Researcher: The target is a bacterial phosphoesterase with this sequence: MKLGVLSDTHNNLTALEQALALFRQEKVDWLIHCGDITTPETASAMGEFPVWHAVGNGDFASGEIRAVFQRFNPLNQSALVVTGVLGGISIAVTHGHLPGKVTELVQSGQYAYVFYGHSHRRKAQKVGNTWLINPGALGGLRPEAPSVYLIDLESGDSGFFLVPGS

The starting design is a 70-residue minibinder: LLGRLLTPEEQEQEFKEWDEFMRGNKPFVKRVMREAREAGLSKEDQARIDSRMFDILSDRFMAMFEAKHQ

Structure prediction before any mutation:
């Protein structure tokens, strides 16, 4: 099970399409979008992949975005917090705009991975038994070059990848 | 800000209340962004105002949600 982790797309379709091309090349099985897509049109560009989407504060039409994902695949989820098991690994996803949410998920000790966004800054840090990961931002204002995070849940191989054309 | 983990039912209620809260704030968001544009602010400054406004709304939502459901 390979995950493509992306966040804070902010309707940057050029960067999103380049990220999707990388995910196809790397044979990603599931996308984790950590929030701030921010339109139903941009959400529909991810339709070829199964998606877990954490609703960000800029995902203004959140009900419409959820409906888009659910129309593509009934296994897709779109919520303020998404939790579950992928490839036998316990995972939580939240954007990070709601105070305390990321901390609560990490401190619970229930997840091998907690994915988040919002800060537009890359992070990969082990806290107890939990990996806390922010893939960085594809769009919007950011201090860092656009990036995504790839992880093979079986091997644990993982890393950040810069997205060209930004 | 420490809280408890929500049940799946509470998570769905939180999502529905968030969606309604943001729809109710749509006229306010539109007005702020129109005023920033009409003031001739750069695209980058407009994005900063947008980001701060959504941070404020996020904090307000969480405070209201916790007060209502505790």
């Amino acid at each position: 099970m390979k995950l493509g982790v992306l966040s804070d797309t902010h309707n940057n379709l050029t960067a999103l399409e380049q990220a999707l091309a990388l995910f196809r090349q790397e044979k990603v099985d599931w996308l984790i979008h950590c929030g701030d897509i921010t339109t139903p049109e941009t959400a529909s560009a991810m339709g070829e992949f199964p998606v877990w989407h954490a609703v960000g504060n800029g995902d203004f039409a959140s009900g419409e975005i959820r409906a888009v994902f659910q129309r593509f695949n009934p296994l897709n989820q779109s919520a303020l917090v998404v939790t579950g098991v992928l490839g036998g690994i316990s995972i939580a996803v939240t954007h990070g705009h709601l105070p305390g949410k990321v901390t609560e998920l990490v401190q619970s000790g229930q997840y091998a991975y907690v994915f988040y966004g919002h800060s537009h800054r890359r992070k990969a840090q082990k806290v107890g038994n939990t990996w806390l990961i922010n893939p960085g931002a594809l769009g919007g204002l950011r201090p860092e070059a656009p990036s995504v995070y790839l992880i093979d849940l079986e091997s644990g191989d993982s890393g950040f990848f810069l997205v060209p054309g930004s | 800000l420490l809280g408890r983990l929500l049940t799946p039912e509470e998570q769905e209620q939180e999502f529905k209340e968030w969606d309604e809260f943001m729809r109710g704030n749509k006229p306010f968001v539109k007005r702020v962004m129109r005023e920033a544009r009409e003031a001739g602010l750069s695209k980058e400054d407009q994005a900063r105002i947008d980001s701060r406004m959504f941070d404020i709304l996020s904090d307000r939502f969480m405070a209201m949600f916790e007060a209502k459901h505790q």

Where does it sit?

Modeller: All structures and binding changes here are computed predictions, not observations. The binder's first helix lays Phe15 and Trp18 on a patch including target Val55, Asn57 and Leu80. Binder Met22, Lys26 and Val29 gather around target Phe60, a loop residue, together with Phe54 from the second helix. That helix also meets target His97, Leu98, Pro99 and Leu141.

Researcher: What does swapping binder lysine 30 to tyrosine do?

Modeller: It brings a predicted gain and is kept. The lysine, on the first helix, has no steady target contact, while tyrosine reaches target Phe60, probably covering more of its hydrophobic ring.

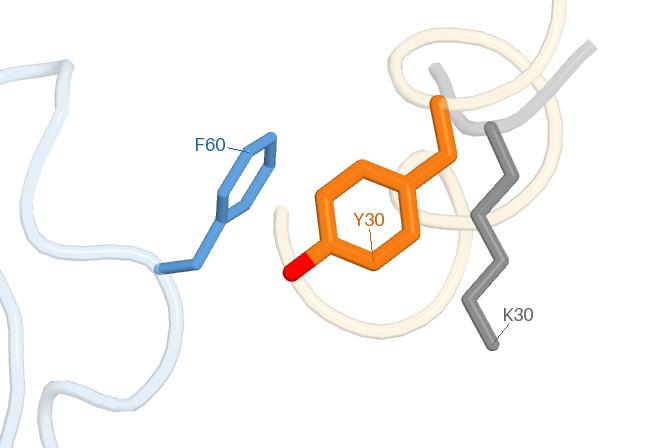
Lysine 30 to tyrosine beside target Phe60, with the old side chain gray, the new one orange and target residues blue. Each close-up shows one of several predicted models, with close polar atoms joined by dashes; the discussion ignores those that don't recur across predictions.

Researcher: And serine 58 to glycine?

Modeller: Predicted affinity falls sharply. Serine rests against target His97, whereas the mutant cannot be placed with confidence. Glycine removes the side chain and may loosen the second helix.

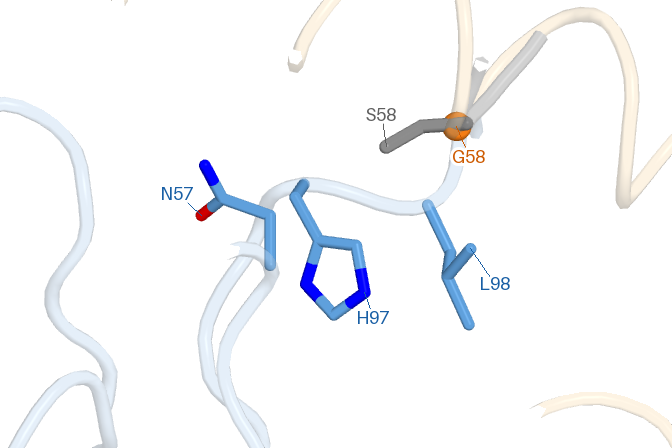
Serine 58 to glycine, with target Asn57, His97 and Leu98.

Researcher: What about glycine 3 to asparagine with tryptophan 18 to threonine?

Modeller: That mutant is far inferior by the score and has no reliable pose. Binder Gly3, in the opening loop, only grazes target Glu104, but Trp18 spans target Asn57, Leu80, His97 and Leu98. Losing the large ring is the likelier cause, though neither swap is isolated.

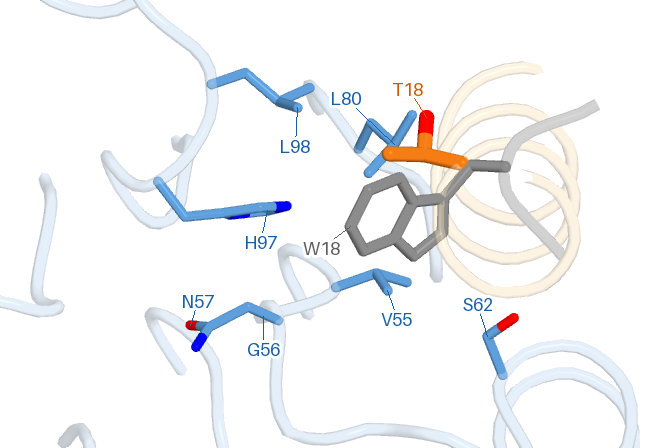
Tryptophan 18 to threonine, overlaid on the earlier pose, with target Asn57, Leu80 and His97.

Researcher: Lysine 26 to arginine?

Modeller: Predicted affinity rises greatly, making this the best design so far. Lysine lies against target Phe60; arginine instead meets target Ala61 and forms a salt bridge with Glu64. Binder Arg23 also pairs with that glutamate, although binder Asp19 now brings a like charge close. Arginine's longer reach and broad charged group plausibly suit this acidic spot.

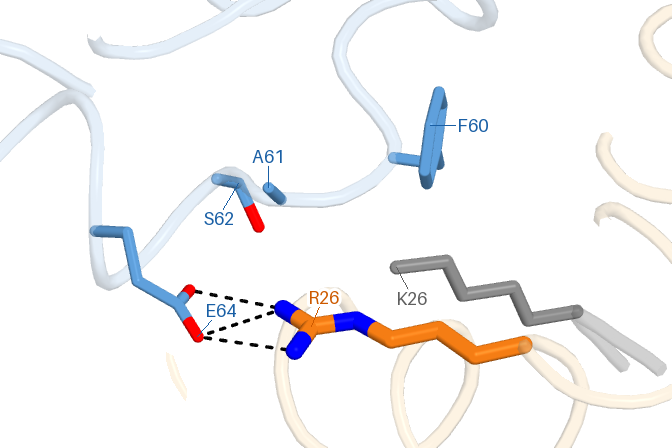
Lysine 26 to arginine, with target Phe60, Ala61 and Glu64.

Researcher: How does leucine 5 to methionine fare alongside tryptophan 18 to phenylalanine?

Modeller: The pair is predicted to impair binding severely. Binder Leu5 sits against target Leu105, Ser108 and Gln110, a region methionine only skims. The smaller ring at 18 keeps target Val55 and Leu80 and meets Ser62, but loses Asn57 and His97. Either swap could be responsible.

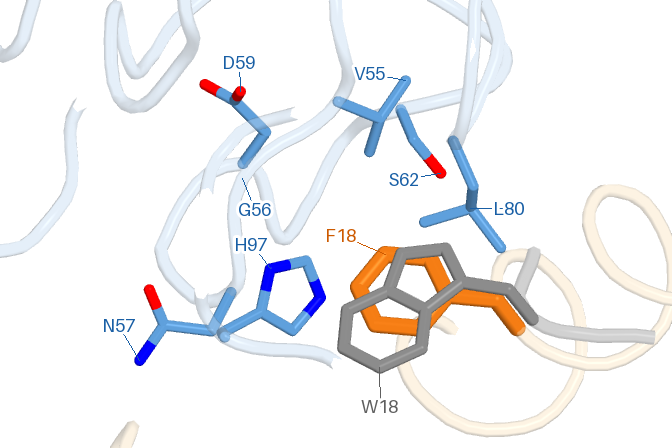
Tryptophan 18 to phenylalanine, with target Val55, Asn57, Leu80 and His97.

Researcher: Leucine 2 to glutamate with valine 29 to alanine?

Modeller: A large predicted loss. Binder position 2 gives up a faint contact with target Glu104, which glutamate might repel. Alanine seems too short to reach target Phe60 as valine does. Their effects cannot be separated.

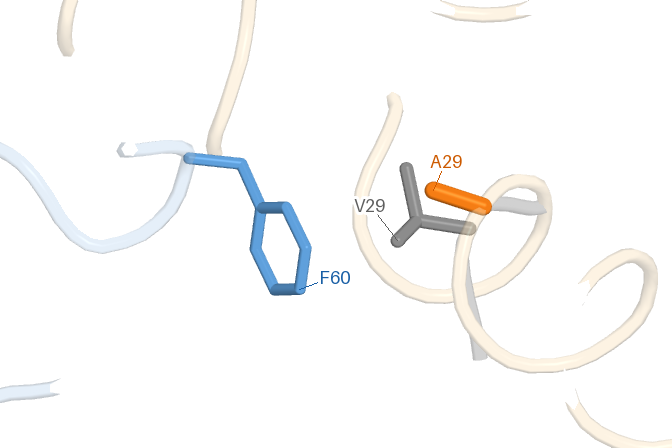
Valine 29 to alanine beside target Phe60.

Researcher: And glutamine 11 to methionine with glutamate 14 to asparagine?

Modeller: Predicted affinity falls. Methionine settles against target Val81, which glutamine only brushes. Asparagine, however, loses glutamate's salt bridge to target Lys101 and most of its contact with Leu80, which may outweigh the new packing.

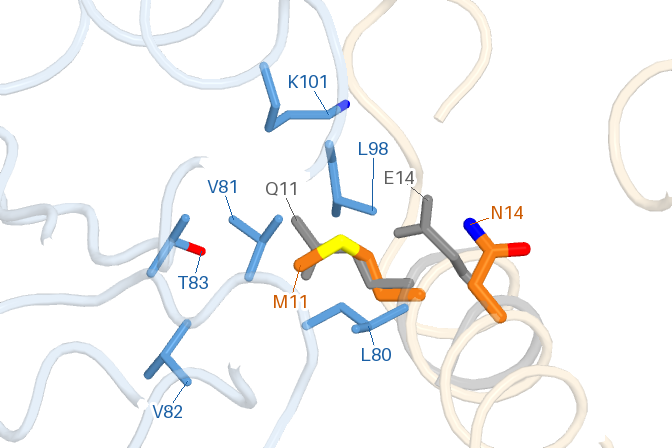
Glutamine 11 to methionine and glutamate 14 to asparagine, with target Leu80, Val81 and Lys101.

Researcher: What about tyrosine 30 to phenylalanine?

Modeller: It is inferior by the score, so tyrosine stays. Both rings lie against target Phe60. The hydroxyl appears to matter, but the contacts do not show why.

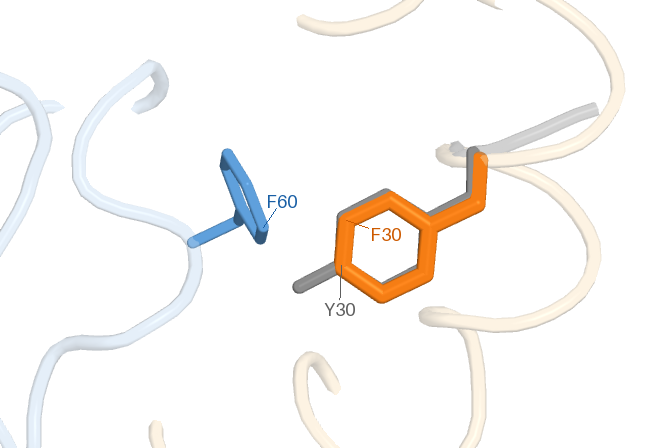
Tyrosine 30 to phenylalanine beside target Phe60.

Researcher: Serine 58 to alanine?

Modeller: Predicted binding is essentially unchanged, and serine stays. In the best design so far, serine lightly touches target Asn57 and His97; alanine nestles against His97. The hydroxyl looks dispensable, suggesting that glycine's problem is flexibility or having no side chain.

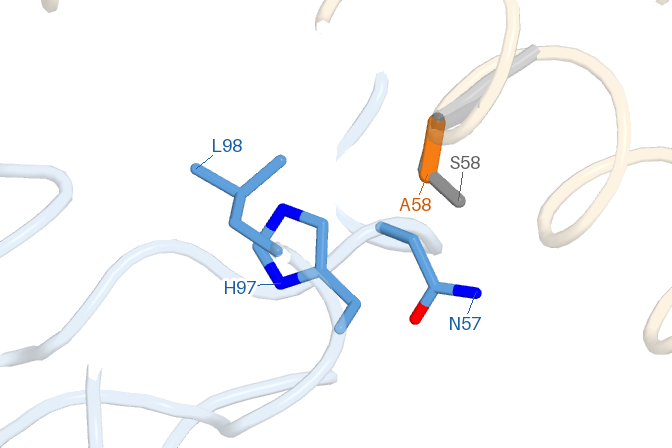
Serine 58 to alanine, with target Asn57, His97 and Leu98.

Researcher: Phenylalanine 54 to glutamine?

Modeller: Predicted affinity drops steeply. The ring covers target Asn57, Gly58 and Phe60, while glutamine keeps only Asn57. Binder Tyr30 also loses target Phe60, and binder Asp55 its hydrogen bond to target Asn57. A flat, nonpolar side chain probably helps seat these neighbours on the loop.

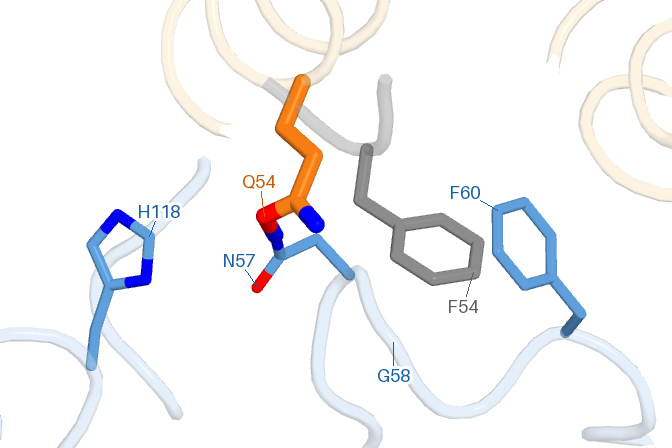
Phenylalanine 54 to glutamine, with target Asn57, Gly58 and Phe60.

Researcher: How about methionine 22 to leucine?

Modeller: It gives a large predicted loss, although both residues contact target Phe60. Binder Arg23 loses its salt bridge to target Glu64, and binder Arg26 leaves target Ala61. Branched leucine may fit less easily than flexible methionine, disturbing the neighbouring helical turn.

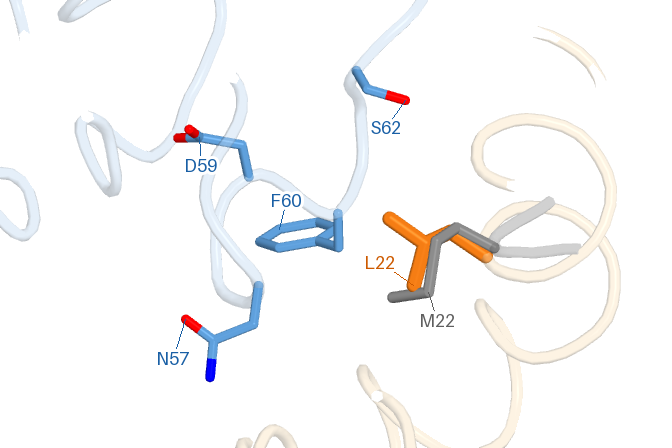
Methionine 22 to leucine, with target Asn57, Phe60 and Ser62.

Researcher: Arginine 4 to asparagine with arginine 26 to lysine?

Modeller: This mutant is far inferior by the score. Binder position 4 grazes target Glu104 either way. Lysine returns to target Phe60, giving up Ala61 and the Glu64 salt bridge, while binder Tyr30 loses its hold on that ring. Given the earlier single swap at 26, the reversal probably explains most of this.

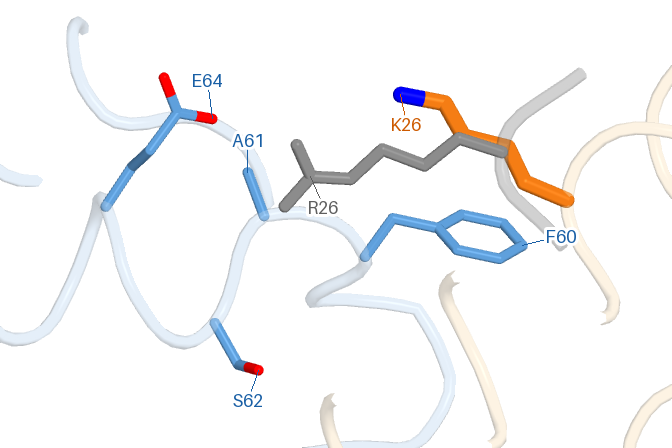
Arginine 26 to lysine, with target Phe60, Ala61 and Glu64.

Researcher: What of glutamate 14 to leucine with valine 29 to isoleucine?

Modeller: Together they are predicted to improve binding, and both carry forward. Leucine keeps the contact with target Leu80 without the Lys101 salt bridge, so nonpolar packing may count for more than charge there. Isoleucine meets target Phe60 as valine does, with an extra carbon. Neither can take sole credit.

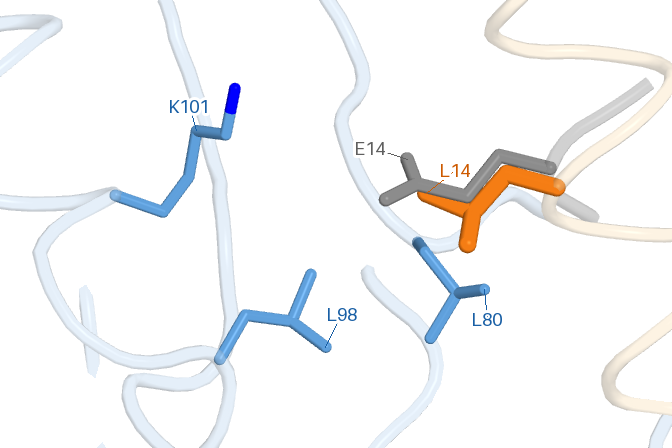
Glutamate 14 to leucine, with target Leu80, Leu98 and Lys101.

Researcher: Alanine 47 to arginine with methionine 62 to alanine?

Modeller: Predicted affinity rises, and both second-helix swaps join the best design so far. Arginine extends the contact at 47 from target Leu141 to include Gly140, with no salt bridge. Position 62 keeps target Pro99 but loses Leu98. The longer side chain at 47 may help, though the pairing leaves that uncertain.

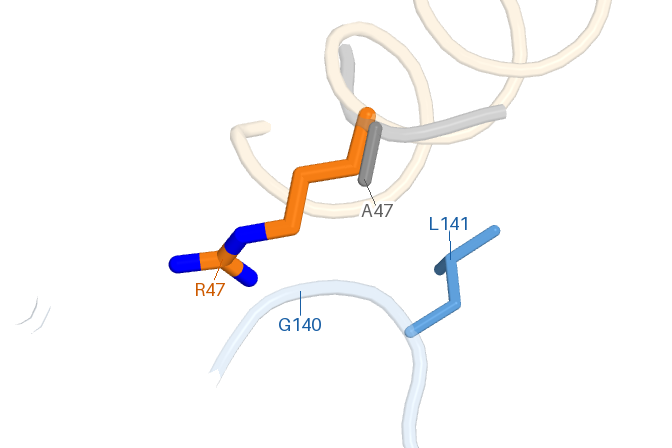
Alanine 47 to arginine, with target Gly140 and Leu141.

Researcher: And glutamine 11 to asparagine with arginine 47 to phenylalanine?

Modeller: Predicted affinity holds about level, so neither is adopted. Asparagine turns a light touch on target Val81 into a hydrogen bond with its backbone. Phenylalanine covers target Gly140 and Leu141 like arginine, suggesting that bulk matters more than charge, unless the swaps offset each other.

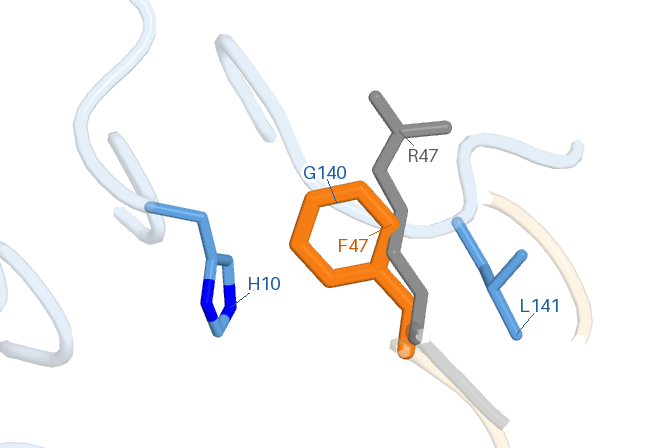
Arginine 47 to phenylalanine, with target His10, Gly140 and Leu141.

Researcher: Glutamine 11 to threonine?

Modeller: A large predicted loss, with no dependable pose. Glutamine only brushes target Val81 and Thr83, so the contacts do not explain it. Threonine branches next to the backbone and might unsettle the first helix.

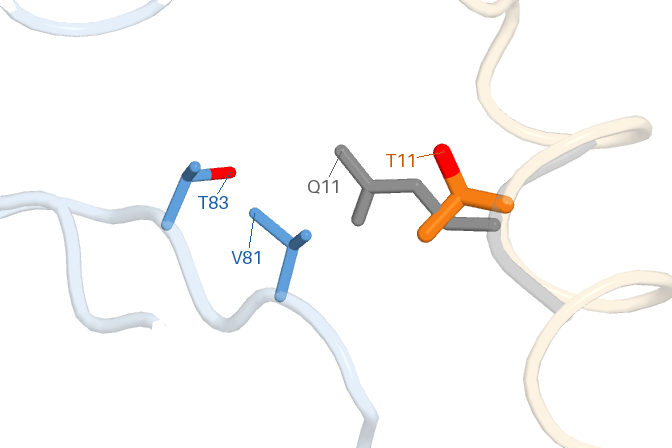
Glutamine 11 to threonine, overlaid on the earlier pose, with target Val81 and Thr83.

Researcher: Which design is best overall?

Modeller: The one carrying Leu14, Arg26, Ile29, Tyr30, Arg47 and Ala62. It is far superior to the start by the score, and its interface is confidently predicted: LLGRLLTPEEQEQLFKEWDEFMRGNRPFIYRVMREAREAGLSKEDQRRIDSRMFDILSDRFAAMFEAKHQ

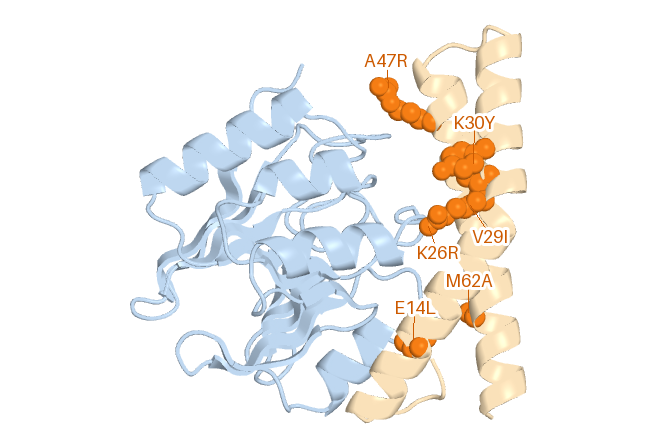
The final complex, with the target pale blue, the binder pale orange and side chains that differ from the start as orange spheres.

Researcher: So what does this target want from a binder?

Modeller: The predictions favor enclosing target Phe60 with binder Met22, Ile29, Tyr30 and Phe54, and covering the target's Val55 and Leu80 patch with binder Phe15 and Trp18, flanked by nonpolar Leu14. They favor arginine at 26, joining binder Arg23 against target Glu64. Binder Glu12 pairs with target Arg66, and binder Asp19 and Asp55 supply hydrogen bonds, though no swap tests these. Binder position 47 accepts bulky side chains, and 58 takes serine or alanine.

They disfavor glycine at 58, threonine at 11, glutamine at 54 and, less certainly, smaller side chains at 18 and 29. Around target Phe60, even conservative choices cost predicted affinity: leucine at 22, lysine at 26 and phenylalanine at 30.